# Mutating a minibinder against an acyl-CoA thioester hydrolase

The target is an acyl-CoA thioester hydrolase from Pseudarcicella.

Target sequence: MFNLDPDKTYPKKLYSKSVIRFQDCDPLKHLNNAKYFDYFFNAREDQVAAVYKFDYNDYFEHNMTSWVVYNHQIAYINSAKVSEWVTIISSVIYFNENTMVTECVMTDESRQVLKAVIWTTSKYIDVLTGKKTDHQPEVTKFLETICAEGIDFENITFNSRIKIIKQELKDGTFI

Starting binder sequence: GYNLEEPKDEYEKRLAEIAVEVVEDDLEDVEIVSAYYDDGFVVVKYRDGELQIIEYFNVEELD

This is the structural model for those sequences.
């Protein structure tokens, strides 16, 4: 079912905790930069499945459409260390008729120290033609429901957003 | 100046140049550190003030 329950309130920021595994770390016992992607994307996938209970893979198979990555922007701010518990917070921060931007943030467990941030921009593609296509109405309604509020995406930069996140973590308002 | 790591052919060179132009068109006063093709992505490393950012562009979506 692609439609969210209209009687339910859905959080726009999702979160989970992960432990940094020894196998993913470099010889200095820091999480390898390339491995941050796995932690972010596995966390987002698990969070969406648990909270929204939406199987978008099934939807895309039936409709022959898909979000395809256009780019990632990542910044590594403070290293995650072997055996450290981290908190991963994710949200959709922007969308339009054919594009979606997801933000994932890694912090220490108690959300005081920012470790890394990634933005992923995805374009909506008709799989049969390989061409960009507009979101179906039910996809648009989903994005409208879950997209974060209060982020003026078109007027910020990745760097300026990171400064805001750091301040909100310091203030305890990045919830 | 930035380091355009030695591309293997003109295709990789052109993709890296396109990706750098996207970064420079979107942002003021960034310093491009390097740009190179790796495994389906063009990887652009740049600095915005004190922050180092790594941007990965899906080559199938560049053009």
């Amino acid at each position: 079912m692609f439609n969210l329950d209209p009687d339910k309130t859905y959080p726009k920021k999702l979160y989970s905790k992960s432990v940094i595994r020894f196998q993913d770390c470099d010889p200095l016992k820091h999480l390898n930069n390339a491995k941050y992607f796995d932690y972010f994307f596995n966390a987002r996938e698990d969070q969406v499945a648990a909270v929204y209970k939406f199987d978008y893979n099934d939807y895309f198979e039936h409709n022959m459409t898909s979000w395809v990555v256009y780019n990632h922007q990542i910044a590594y701010i403070n290293s995650a260390k072997v055996s450290e518990w981290v908190t991963i917070i994710s949200s959709v921060i922007y969308f339009n008729e054919n594009t979606m931007v997801t933000e994932c943030v890694m912090t220490d467990e108690s959300r005081q120290v920012l470790k890394a941030v990634i933005w992923t921009t995805s374009k909506y593609i008709d799989v049969l033609t390989g061409k960009k296509t507009d979101h179906q109405p039910e996809v648009t309604k989903f994005l409208e429901t879950i997209c974060a509020e209060g982020i003026d995406f078109e007027n910020i930069t990745f760097n300026s957003r990171i400064k805001i996140i750091k301040q909100e973590l310091k203030d305890g308002t990045f919830i | 100046g930035y380091n355009l790591e030695e591309p293997k052919d003109e295709y990789e060179k052109r993709l890296a140049e396109i990706a750098v132009e996207v970064v420079e068109d979107d942002l003021e006063d960034v310093e491009i550190v390097s740009a190179y093709y790796d495994d389906g992505f063009v990887v652009v490393k740049y600095r915005d003030g004190e922050l180092q950012i790594i941007e990965y562009f899906n080559v199938e979506e560049l053009d």

All structures and effects on binding described here come from computation, not experiment.

1. What does p.Gly49Glu do in a loop of the starting binder? The variant ranks lower. Neither glycine nor glutamate keeps up a contact with the target, yet the binder settles in a different pose. Glycine allows backbone angles that other residues disfavor, so the loop may depend on that freedom. The starting design remains the parent, the design on which the next variant is built.

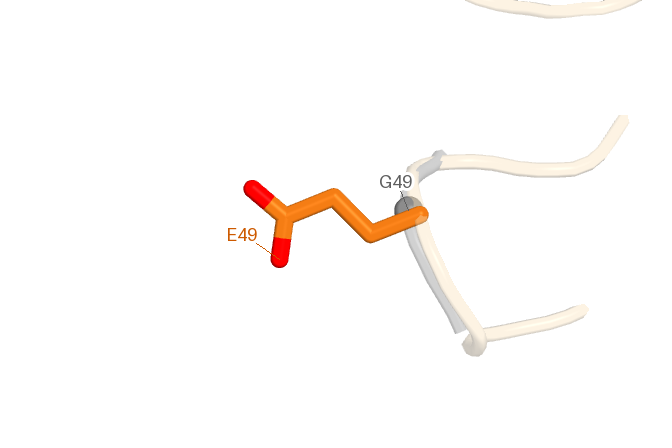
Binder mutation p.Gly49Glu, with the parent laid onto the new pose, the old side chain gray and the new one orange; target residues, blue elsewhere, are too distant to appear. Only one of the repeated predictions is pictured each time, with dashes for its possible hydrogen bonds; the text goes by what most predictions agree on, which may be fewer bonds.

2. Does p.Asp25Glu, in the binder's first helix, make a difference? Predicted affinity stays about the same. The mutation keeps the negative charge and adds a methylene group where neither side chain steadily engages the target. It is not carried forward.

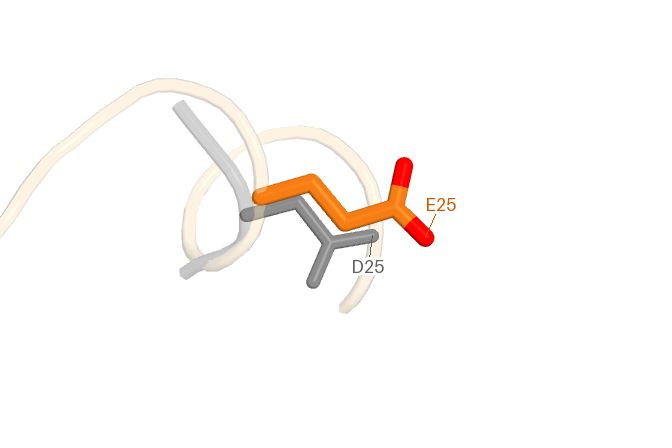
Binder mutation p.Asp25Glu, with no target residue near enough to draw.

3. How does the binder fare with p.Lys8Thr in a loop and p.Phe57Asp in its third strand? It ranks far lower and can no longer be placed reliably on the target. In the parent, Lys8 has no lasting target contact, while Phe57 rests against target Tyr70 and Asn71. Trading that ring for a small, charged group is the likelier cause, although this pair cannot separate the effects. Both mutations are dropped.

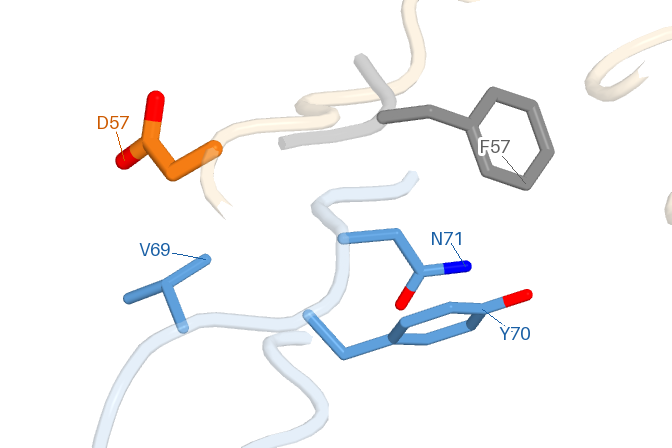
Binder mutation p.Phe57Asp, laid onto the parent's pose beside target Val69, Tyr70 and Asn71.

4. What about the uncharged substitution p.Phe57Asn on its own? Predicted affinity falls sharply, again without a dependable pose. Asparagine is close to aspartate in size, so negative charge is not needed to produce the loss. Both results suggest that a small polar group cannot replace the broad nonpolar face that Phe57 offers target Tyr70 and Asn71. The parent keeps Phe57.

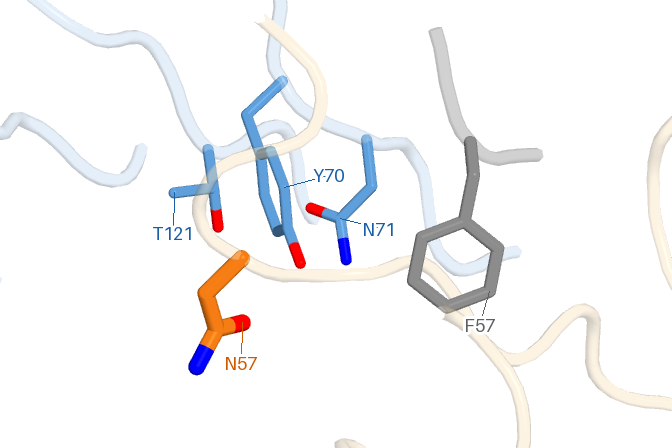
Binder mutation p.Phe57Asn, laid onto the parent's pose beside target Tyr70, Asn71 and Thr121.

5. What follows from p.Leu27Ile in a loop together with p.Phe41Trp in the second strand? This variant is expected to be a stronger binder. Ile27 gives up the contact that Leu27 makes with target Thr157. Meanwhile, where Phe41 only grazes target His72, Trp41 lies against both His72 and Val69. The larger indole ring plausibly reaches a surface that phenylalanine leaves mostly uncovered, though neither mutation is tested alone. The variant becomes the parent, carrying both forward.

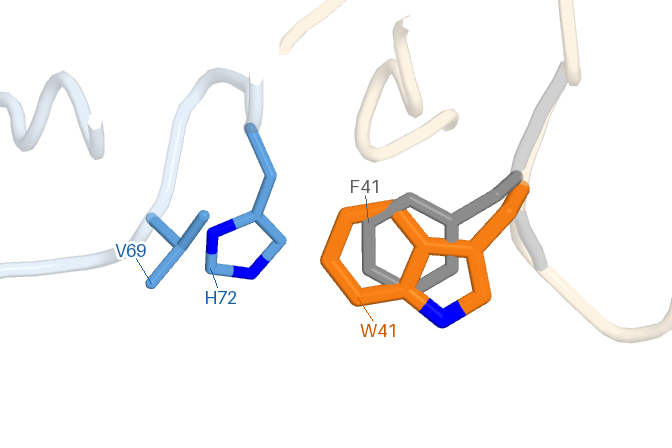
Binder mutation p.Phe41Trp with target Val69 and His72.

6. Does shortening a third-strand side chain with p.Glu55Asp matter? The modelled interaction gets much weaker, and the binder's placement becomes uncertain. The parent's Glu55 forms a hydrogen bond with target Asn71 and leans on target Gln73. Aspartate has the same charge but less reach, so it probably cannot sustain that arrangement from the same backbone position. Glu55 stays.

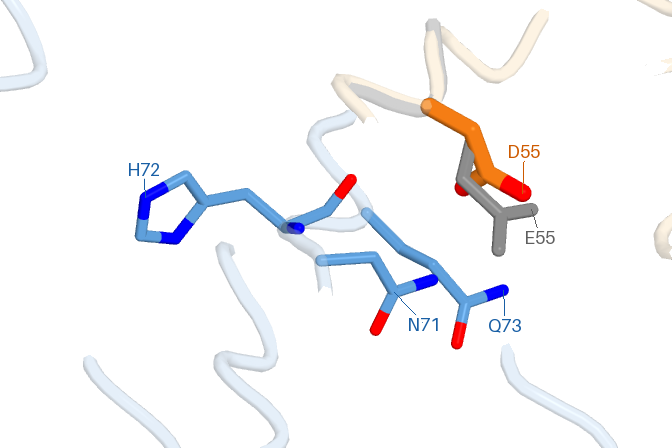
Binder mutation p.Glu55Asp with target Asn71, His72 and Gln73.

7. What happens when p.Leu51Val and p.Tyr56Met are combined in the third strand? The variant ranks far below the parent. Leu51 nestles against target Ala75, Asn159 and Ile162, whereas Val51 reaches only Asn159. Met56 preserves Tyr56's contact with target Phe37 and its backbone hydrogen bond with target His72, but loses the packing against His72. Binder Ile54 gains a contact with target Ile74, which apparently does not compensate. Packing thins at both mutated sites, so either could be responsible, and neither mutation is kept.

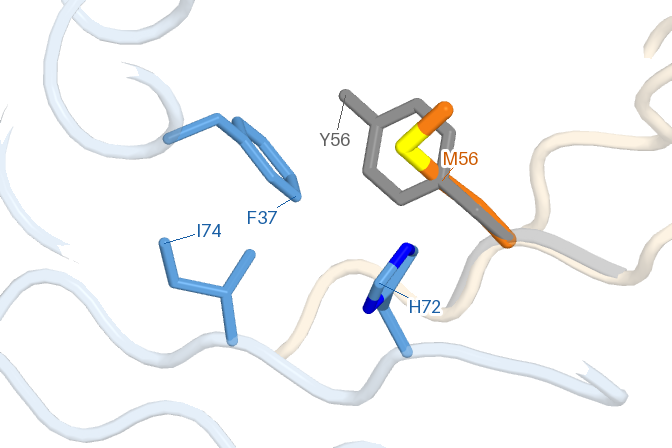
Binder mutation p.Tyr56Met with target Phe37, His72 and Ile74.

8. How do larger side chains, p.Leu51Phe and p.Tyr56Trp, behave at the same positions? Predicted affinity drops steeply. No trustworthy pose emerges, so the new contacts are unknown. Phenylalanine may crowd the site by target Ala75 and Ile162, or tryptophan may fit poorly against target Phe37 and His72. The parent is unchanged.

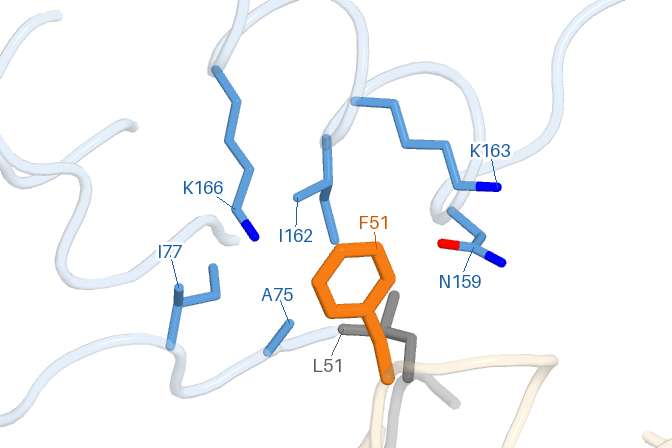
Binder mutation p.Leu51Phe with nearby target residues, including Ala75, Ile77, Asn159 and Ile162.

9. What does p.Leu51Val do by itself? The variant is expected to be a much weaker binder. Valine, a carbon shorter than leucine, again touches target Asn159 but loses Ala75 and Ile162, suggesting that those nonpolar contacts matter greatly. This mutation is enough to account for a large loss in variant 7, which leaves the effect of p.Tyr56Met unresolved. Leu51 is retained.

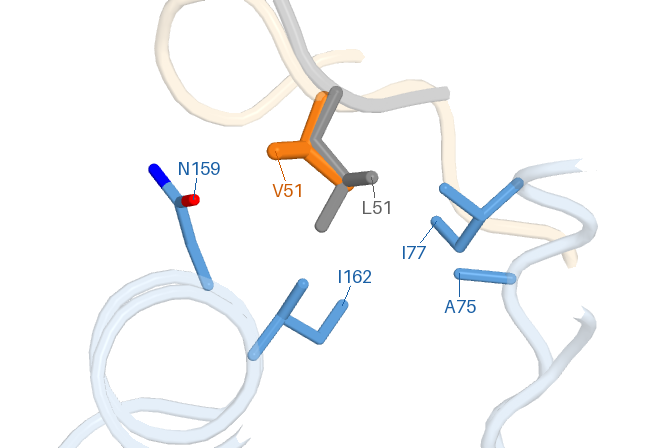
Binder mutation p.Leu51Val with target Ala75, Ile77, Asn159 and Ile162.

10. What is the effect of adding positive charges with p.Leu51Lys and p.Tyr56Lys? The modelled interaction gets far weaker, with no well-defined binding arrangement. The parent's side chains cover nonpolar target residues, including Ile162 and Phe37. Burying a charge against either would cost it favorable interactions with water, a plausible explanation that cannot be assigned to one position. Both mutations are discarded.

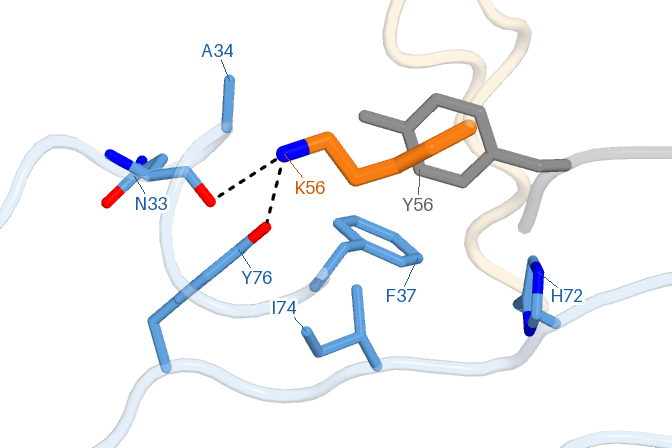
Binder mutation p.Tyr56Lys with nearby target residues, including Phe37, His72, Ile74 and Tyr76.

11. Where does the third-strand pair p.Leu51Ile and p.Ile53Thr rank? It ranks much lower than the parent. Ile51 still meets target Asn159 and Ile162 but misses Ala75, perhaps because it branches closer to the backbone than leucine. Thr53, like Ile53, sits against target Phe158, but offers the ring a smaller, more polar surface. Either change could contribute, and the parent keeps Leu51 and Ile53.

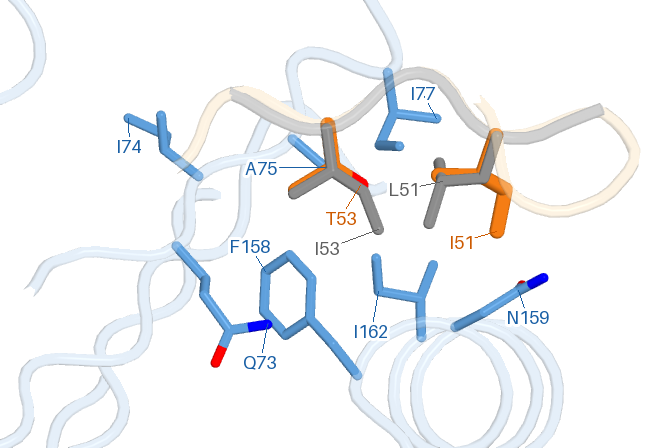
Binder mutations p.Leu51Ile and p.Ile53Thr with nearby target residues, including Ala75, Phe158, Asn159 and Ile162.

12. How does p.Gly49Glu fare now that the parent carries Ile27 and Trp41? Predicted affinity falls a long way. Position 49 has no persistent target contact before or after, so direct contacts do not explain the result. A loss in both backgrounds fits the idea that glycine supports the loop's shape between binder Asp48 and Leu51, which both touch target Asn159. Gly49 stays.

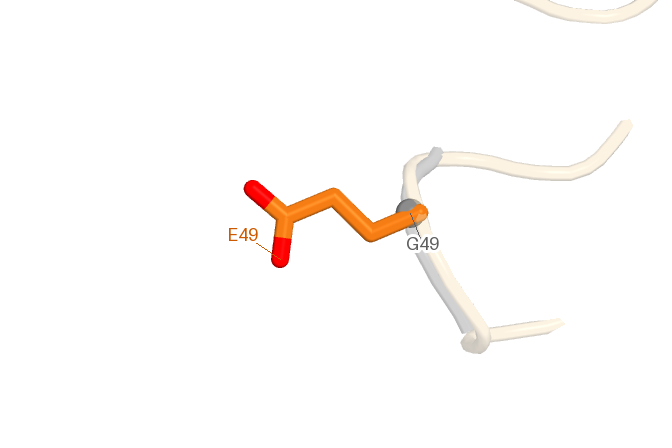
Binder mutation p.Gly49Glu, with the parent laid onto the new pose and no target residue within drawing distance.

13. Does p.Ile18Thr, in the first helix, change the ranking? The variant ranks about level with the parent. Threonine is smaller and more polar than isoleucine, but neither holds a contact with the target, which may be why the swap matters little. It is not adopted.

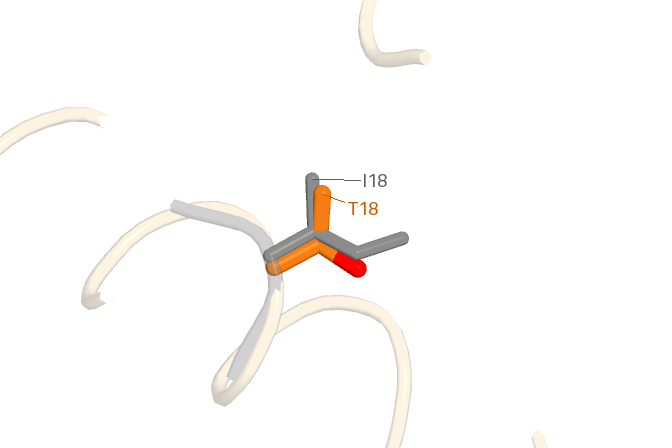
Binder mutation p.Ile18Thr, with no target residue close enough to show.

14. What comes of trimming a third-strand side chain with p.Gln52Ala? The modelled interaction is essentially unchanged. Glutamine and alanine alike only brush target Ile74 and Ala75. Side chains alternate between the faces of a strand, so position 52 can plausibly contribute little even though its neighbor Leu51 is sensitive. The parent keeps Gln52.

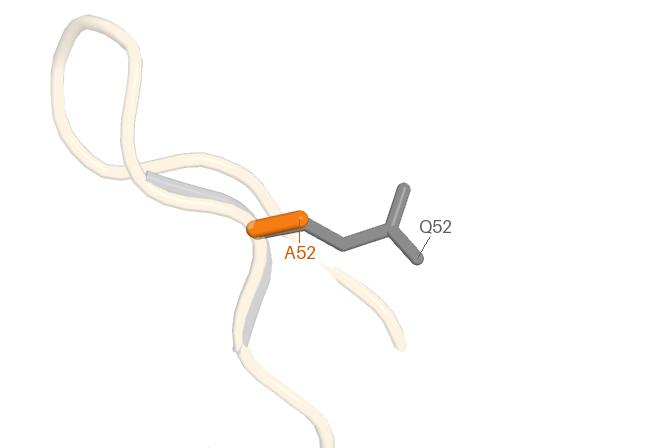
Binder mutation p.Gln52Ala with target Ile74 and Ala75.

15. What does p.Glu61Phe do in the loop near the binder's C-terminus? Predicted affinity rises. Glu61 lies against target Val68 and Tyr70, and Phe61 keeps those contacts while extending to target Lys123 and Ile125. An aromatic ring probably suits this largely nonpolar patch better than a carboxylate does, since even lysine offers a hydrocarbon stem to lean on. The gain comes despite binder Phe57 losing its contact with target Asn71. This variant becomes the parent.

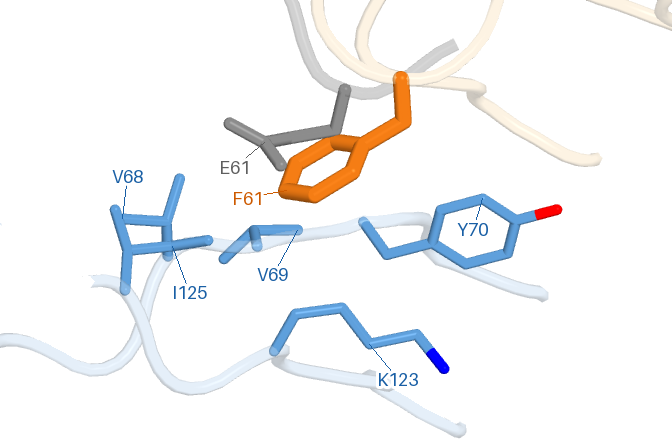
Binder mutation p.Glu61Phe with target Val68, Val69, Tyr70, Lys123 and Ile125.

16. How does this parent respond to p.Glu55Lys with p.Tyr56Leu? The variant is expected to be a far weaker binder, and its pose shifts. Glu55's contacts with target Asn71 and Gln73 give way to a salt bridge between Lys55 and target Asp46. Leu56 retains neither Tyr56's packing against target Phe37 and His72 nor its backbone hydrogen bond with His72. The new salt bridge seems a poor trade for the disturbed strand pairing, though the mutations' separate effects are unknown. Neither is kept.

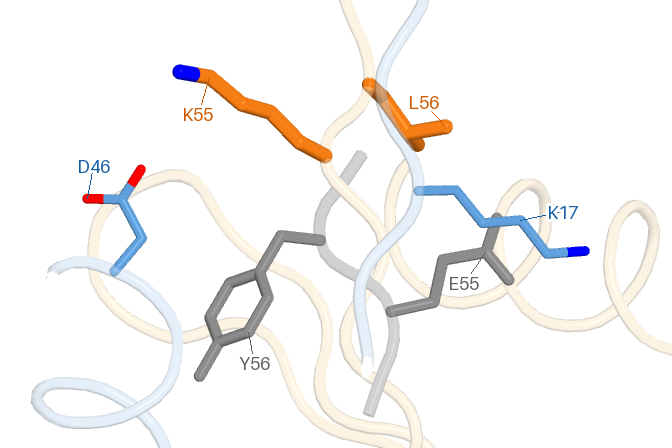
Binder mutations p.Glu55Lys and p.Tyr56Leu, with the parent laid onto the new pose near target Lys17 and Asp46.

The best design overall is variant 15, which carries p.Leu27Ile, p.Phe41Trp and p.Glu61Phe. It ranks far higher than the starting binder, and its interface is predicted with confidence.

Final binder sequence: GYNLEEPKDEYEKRLAEIAVEVVEDDIEDVEIVSAYYDDGWVVVKYRDGELQIIEYFNVEFLD

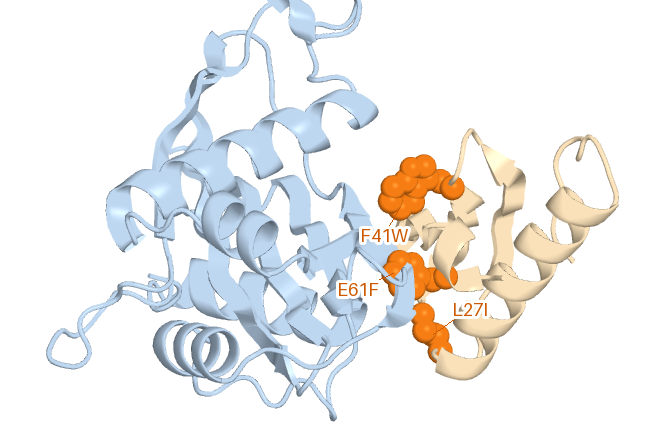
The final complex, with the target pale blue, the binder pale orange and the side chains changed by p.Leu27Ile, p.Phe41Trp and p.Glu61Phe as orange spheres.

Against this target, the predictions favor a binder strand that pairs with the target's own. Binder Ile54, Tyr56 and Asn58 form backbone hydrogen bonds with target Ile74, His72 and Tyr70, respectively. Alongside them, binder Tyr46 hydrogen-bonds to target Gln73, and the backbone of binder Asp48 to target Asn159, although neither binder position is varied here.

Along the pairing strand, the predictions favor leucine at 51 to span target Ala75, Asn159 and Ile162, and glutamate at 55 to reach target Asn71. Binder Ile53 against target Phe158 and binder Tyr56 against target Phe37 and His72 are sensible to keep, though each is changed only alongside another mutation. Large aromatic side chains appear to extend the interface: phenylalanine at 61 covers the patch around target Val68, Tyr70 and Ile125, and tryptophan at 41, introduced together with Ile27, covers target Val69 and His72.

The predictions disfavor shortening binder Leu51 to valine or Glu55 to aspartate, replacing Gly49 with glutamate and, at least in the starting design, putting a small polar residue in place of Phe57. Paired lysines or bulkier rings at 51 and 56 also rank poorly. The mutations tried at binder positions 18, 25 and 52, which have little or no target contact, leave predicted affinity about where it is.